Designing an antibody Fv against a Nif11 domain-containing protein

The target is a Nif11 domain-containing protein from Cyanophyceae.

Target sequence (residues cited without a prefix): MASLFDQNFRYTDRARAIFKELQRNLHPIYRELMEEGFSPREITALVTSAAAQTENAAIAEWEEARGSSHNRAESQTTA

Starting Fv (heavy chain H: and light chain L:, each numbered sequentially): VH: QVQLQQWGAGLLKPSETLSLTCGVYGESLDIYAWSWVRQPPGKRLEWIGEINYFGMISYHPSLKSRVTISLDMSKNQFSLNLTSVTAADTAVYFCARPSGEGFYGFAPWGQGTLVTVSS VL: DIQMTQSPSFVSASVGDRVTITCRASQGIKVPLAWYQQKPGKAPKLVIYADHNRASGVPSRFSGSGSGTEFTLTISSLQPEDFATYYCQHDDARSSFGQGTKLEIK

Computed backbone of the complex, before any changes:
Amino acid sequence: MASLFDQNFRYTDRARAIFKELQRNLHPIYRELMEEGFSPREITALVTSAAAQTENAAIAEWEEARGSSHNRAESQTTA
Amino acid sequence: QVQLQQWGAGLLKPSETLSLTCGVYGESLDIYAWSWVRQPPGKRLEWIGEINYFGMISYHPSLKSRVTISLDMSKNQFSLNLTSVTAADTAVYFCARPSGEGFYGFAPWGQGTLVTVSS
Amino acid sequence: DIQMTQSPSFVSASVGDRVTITCRASQGIKVPLAWYQQKPGKAPKLVIYADHNRASGVPSRFSGSGSGTEFTLTISSLQPEDFATYYCQHDDARSSFGQGTKLEIK
Repeated sequence: MASLFDQNFRYTDRARAIFKELQRNLHPIYRELMEEGFSPREITALVTSAAAQTENAAIAEWEEARGSSHNRAESQTTA
Repeated sequence: QVQLQQWGAGLLKPSETLSLTCGVYGESLDIYAWSWVRQPPGKRLEWIGEINYFGMISYHPSLKSRVTISLDMSKNQFSLNLTSVTAADTAVYFCARPSGEGFYGFAPWGQGTLVTVSS
Repeated sequence: DIQMTQSPSFVSASVGDRVTITCRASQGIKVPLAWYQQKPGKAPKLVIYADHNRASGVPSRFSGSGSGTEFTLTISSLQPEDFATYYCQHDDARSSFGQGTKLEIK
């Protein structure tokens, strides 16, 4: 199972790679919007809100996939 | 306009600890991940590791047990310690950071420090 | 880790020649590739980042291309200042570099 931290509470190499990828994806967005006249703080407010909304949708998908797997295992046990 | 300037001892005996420092001028350490790279004479560049302000640290697996990279925010410097050196650690050592073009590639680099470990 | 292999190891060329240097990854890479120029006694200089973008101040005669496992650096009309050693880099969390291609004057 993927993890952001190893058993010594240090960031995994995978976590570091994800962080770098996120930075590289955000950079052109900030650059383009600053050219339009938005401040970095305004852009961060939008990015933060978009991430929160994306997380809400992702949680629903994540829980559904785990619930379906969990329900299937329980059904087999009780049947 | 940003400049990386490095210093430290260049001649070591086997089993000693290599210690290098990179001073960062023209920007704060909290913007980038800060890296050390070395180049043995006549050989390819070898990435050693990096550290960022948020506590993300990574080291090359072959060096992980001997290497420590640290930030000193008050001096705007970062450092490399490599313990238990052997002749195989003889190289020019560079500090570097990702470019300002979206964090791709390394630019700028420090001027390099030749470290020689006597046999 | 991904190993980067450059070819050729040496190029002997004249001013005005077109030169192509190849970098091959040991497996397909999605993370971008960089190219550096290094002259003796100097730090590497970034030439190409993110596969094909020229770094600031790099002349238009330098270009990068490729994807997956095979990448190229091309110098369309060689100038006297271009004689150097060139390195590719898999620009990932654990950067790995090619062994270099030395470009010499014929």

All structures and effects on binding described here are computed rather than measured.

Step 1. As long as H:F103S/L:P32D is included, the binder is predicted to underperform the starting design, which remains the incumbent. H:F103, in CDR-H3, rests against Q23 and H27 and hydrogen-bonds to R24 through its backbone, while L:P32 only grazes R24. The variant cannot be placed reliably, perhaps because serine is too small to cover the surface beneath the ring.

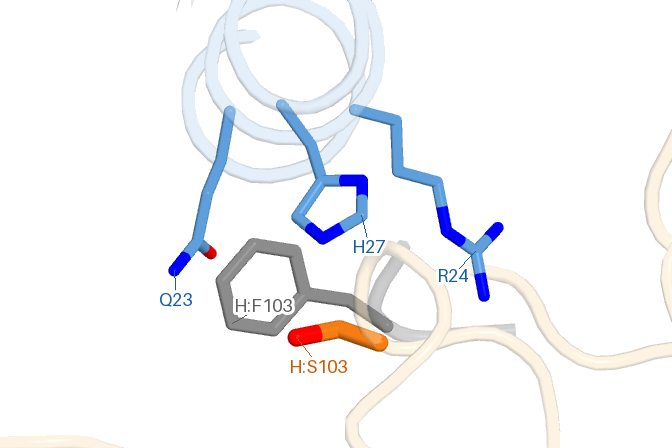
H:F103S beside Q23, R24 and H27, with the old side chain gray, the new one orange and target residues blue. In every panel, a dashed line is a polar contact in that particular model; the text counts only contacts that most of the models share.

Step 2. Relative to the incumbent, H:N52I/H:G102L is likely to be highly detrimental to binding. H:N52 brushes F19, and H:G102 brushes R24 and H27. With no dependable pose for the variant, the cause is uncertain, although leucine would bring a nonpolar group into polar surroundings.

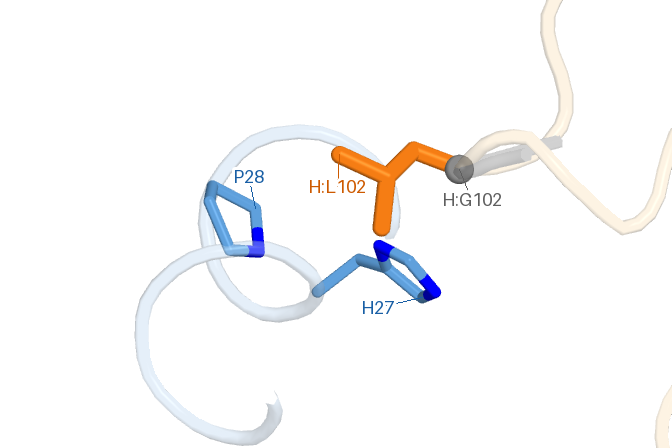
H:G102L near H27 and P28, overlaid on the earlier pose.

Step 3. In silico, the affinity of H:M56Y/H:I57W declines relative to the incumbent. H:M56, in CDR-H2, nestles against Y11, R16 and F19, and H:I57 just reaches R16. The variant finds no convincing position. Rigid rings may fit poorly where flexible methionine can adapt.

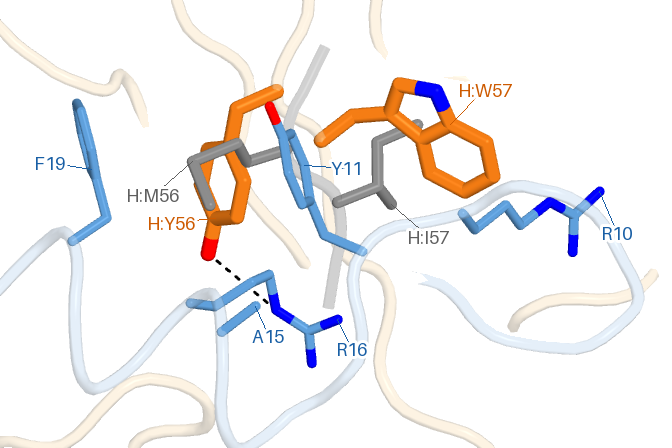
H:M56Y/H:I57W near Y11, R16 and F19.

Step 4. If H:G102Y/L:D91Y is tested, it is expected to come out far behind the incumbent. L:D91, in CDR-L3, holds R24 through a salt bridge and a backbone hydrogen bond. Tyrosine cannot supply that charge, and a second ring at H:102 adds bulk nearby. Either could be responsible, and the modelled placement is too uncertain to tell.

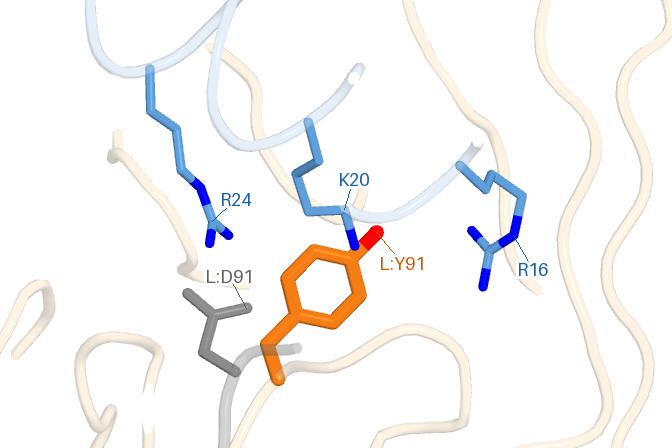
L:D91Y near R16, K20 and R24, overlaid on the earlier pose.

Step 5. With L:A93D/L:R94F included, the binder is predicted to underperform the incumbent. L:A93 sits against A17, and L:R94 forms a salt bridge with D13. No trustworthy pose emerges, but the pair removes the positive partner of D13 and adds a negative charge nearby, a plausible source of repulsion.

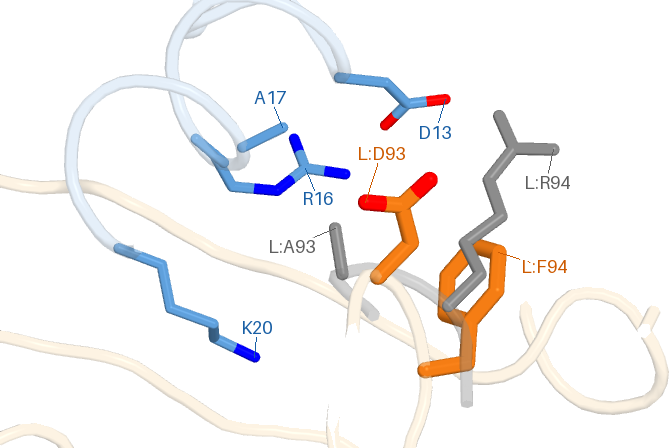
L:A93D/L:R94F near D13, R16, A17 and K20.

Step 6. H:M56I/H:G102Q is likely to harm binding severely relative to the incumbent. The variant's position is unresolved. Isoleucine branches near the backbone and may not reach across Y11, R16 and F19 as methionine does, but its effect cannot be separated from that of the glutamine.

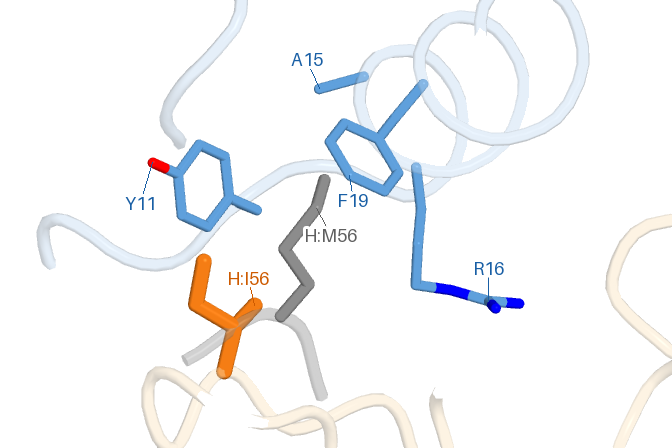
H:M56I near Y11, R16 and F19, overlaid on the earlier pose.

Step 7. In silico, the affinity of H:M56I/H:Y104D falls far below the incumbent's. The H:Y104 ring lies against R24, and aspartate gives up that broad surface for a charge. The variant has no reliable pose. H:M56I again comes under suspicion, though it is never tried alone, and the starting design stands.

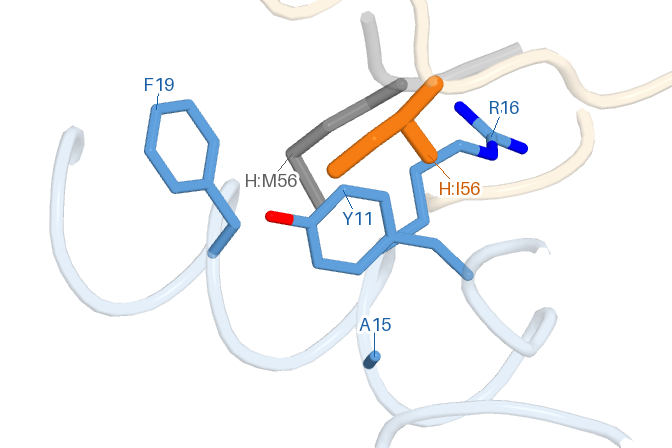
H:M56I beside Y11, R16 and F19, superimposed on the earlier pose.

Step 8. If H:F103Y/L:D92E is tested, it is expected to come out ahead, and it becomes the incumbent. H:Y103 keeps the contacts with Q23 and H27 and the backbone bond to R24, and now also leans on R24. The longer L:E92 reaches A17 while retaining its backbone bond to K20. Both replacements extend a side chain without discarding its chemistry, which may explain the gain.

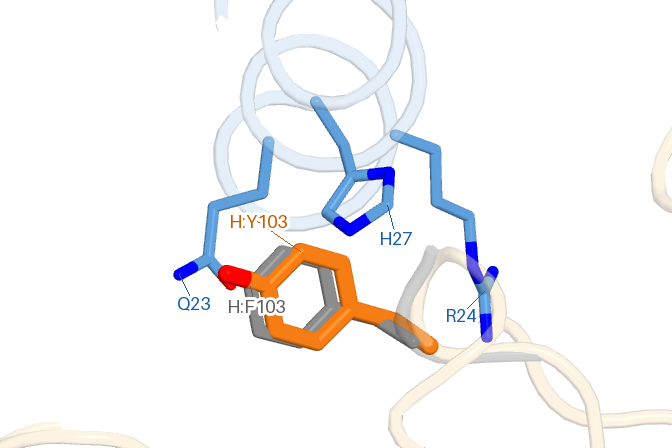
H:F103Y beside Q23, R24 and H27.

Step 9. As long as H:Y53S/H:G102D is included, the binder is predicted to outbind the incumbent, so both replacements carry forward. H:53 makes no lasting contact before or after. Where glycine only skimmed the target, H:D102 hydrogen-bonds to H27, lies against H27 and P28, and forms a salt bridge with R31. Meanwhile H:E101 loses its bridge to R31, and the backbone bonds from H:G100 to R31 and H:I57 to R16 disappear. A short acid seems to suit this site better than the uncharged replacements tried earlier, though none is tested alone.

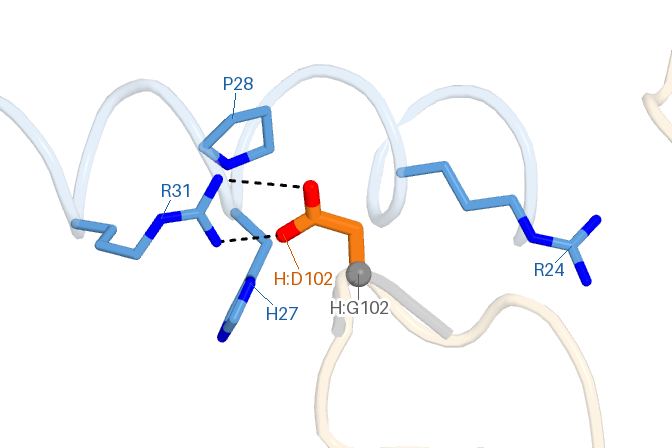
H:G102D near R24, H27, P28 and R31.

Step 10. Relative to the incumbent, H:Y103F/L:D91Q is likely to be strongly detrimental to binding. L:D91 now pairs with both K20 and R24, and neutral glutamine can form neither salt bridge. The variant cannot be positioned with confidence. Because the starting design accommodates H:F103, the lost charge is the likelier cause.

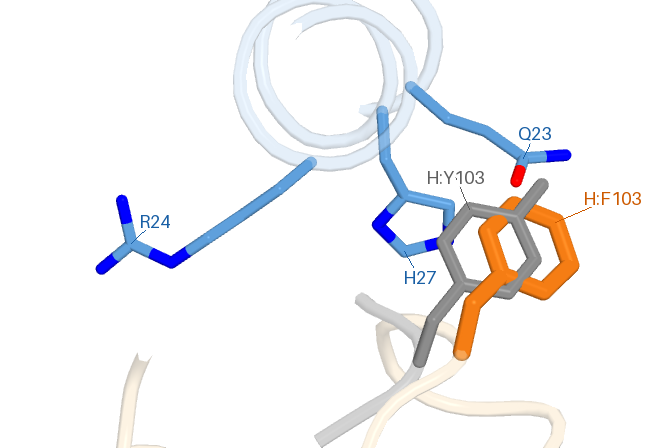
H:Y103F beside Q23, R24 and H27.

Step 11. In silico, the affinity of H:S58A/L:P32S improves over the incumbent, which it replaces. H:A58 still touches R16 but lacks serine's hydrogen bond, and L:S32 makes glancing contact with R24. Elsewhere, L:K30 gains a salt bridge with E21 and L:A93 a backbone bond to R16, while L:E92 leaves A17. The benefit may be indirect, with the loss of proline letting CDR-L1 settle differently.

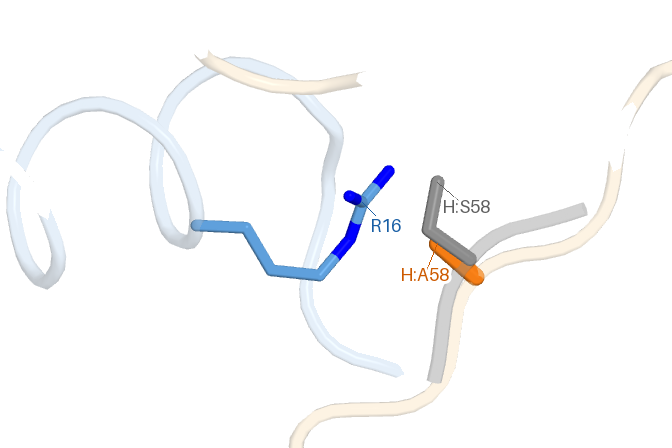
H:S58A beside R16.

Step 12. If H:N52H/H:F54R is tested, it is expected to trail the incumbent by a wide margin. The light contacts of H:N52 with F19 and H:F54 with Y11 vanish, and H:M56 slips off R16, although H:E50 gains a salt bridge to that arginine. These modest changes do not fully explain so large a decline.

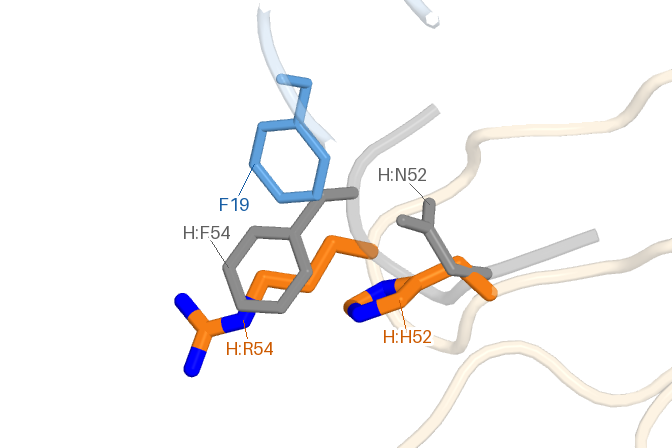
H:N52H/H:F54R near F19.

Step 13. With H:D102E/L:R94K included, the binder is predicted to underperform the incumbent. H:E102 stays against H27 and P28 but loses the hydrogen bond to H27 and the bridge to R31. L:K94, like arginine, pairs with D13 and lies near the similarly charged R16. The contacts thus point to H:102, where an extra methylene may misplace the carboxylate.

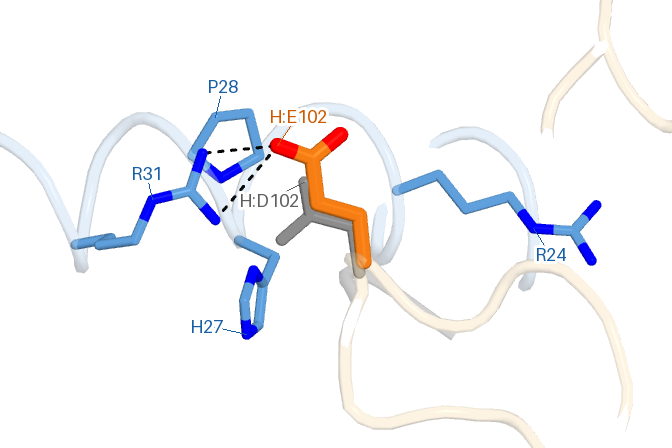
H:D102E near R24, H27, P28 and R31.

Step 14. L:K30N/L:R94T is likely to weaken binding relative to the incumbent. The salt bridges to E21 and D13 both go, leaving L:N30 grazing E21 and L:T94 grazing R16. Relief from repulsion by R16 and a new contact between L:A93 and A17 apparently do not compensate.

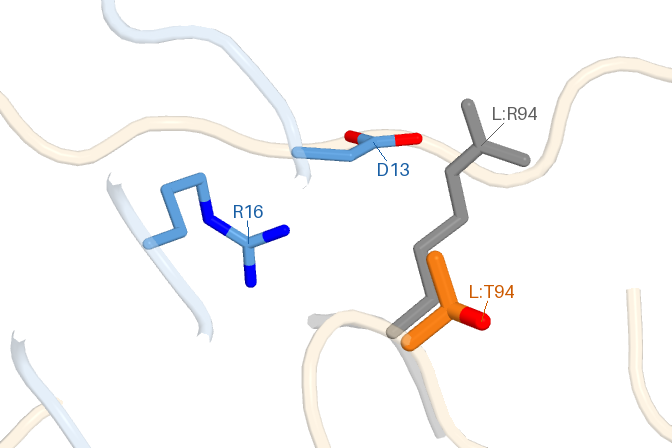
L:R94T near D13 and R16.

Step 15. In silico, the affinity of H:I31S/H:S99G improves over the incumbent, and both replacements are kept. Neither position, in CDR-H1 and CDR-H3 respectively, touches the target steadily before or after. H:D102 loses contact with P28, and H:Y103 no longer leans on R24, though its backbone bond persists. The contacts do not account for the gain.

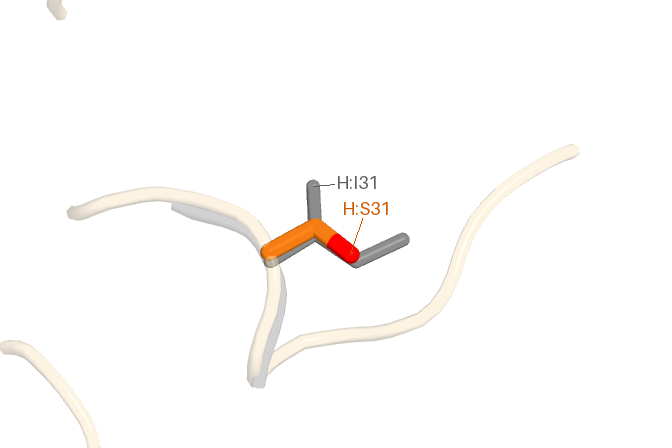
H:I31S, with no target residue close enough to be drawn.

The best design carries H:I31S/H:Y53S/H:S58A/H:S99G/H:G102D/H:F103Y/L:P32S/L:D92E. It is predicted to bind far better than the starting Fv, with moderate confidence in the modelled interface.

Final sequence: VH: QVQLQQWGAGLLKPSETLSLTCGVYGESLDSYAWSWVRQPPGKRLEWIGEINSFGMIAYHPSLKSRVTISLDMSKNQFSLNLTSVTAADTAVYFCARPGGEDYYGFAPWGQGTLVTVSS VL: DIQMTQSPSFVSASVGDRVTITCRASQGIKVSLAWYQQKPGKAPKLVIYADHNRASGVPSRFSGSGSGTEFTLTISSLQPEDFATYYCQHDEARSSFGQGTKLEIK

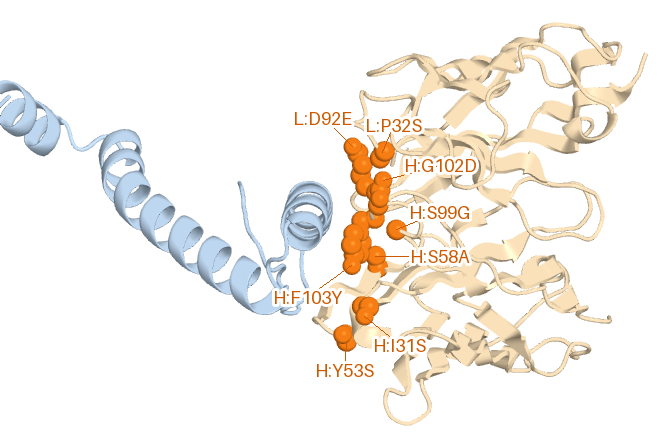
The final complex, with the target pale blue, the binder pale orange and side chains that differ from the start as orange spheres.

The predictions favor a binder that matches the charges along the target's largely helical stretch from D13 to R31. They favor aspartate at L:91 for K20 and R24, glutamate at H:50 for K20, and aspartate rather than glutamate at H:102 for H27 and R31. Positive side chains at L:30 and L:94 answer E21 and D13, while the backbones of L:E92 and L:A93 engage K20 and R16.

The preferred packing comes from flexible methionine at H:56 against Y11, R16 and F19, small alanine at H:58 against R16, and aromatic rings at H:103 and H:104 against Q23, H27 and R24. The predictions argue against neutralizing the paired charges, removing those rings, putting branched or bulky residues at H:56, placing large uncharged residues at H:102, or changing H:N52 and H:F54 together. Because every replacement is tested in a pair, each single-position preference remains an inference.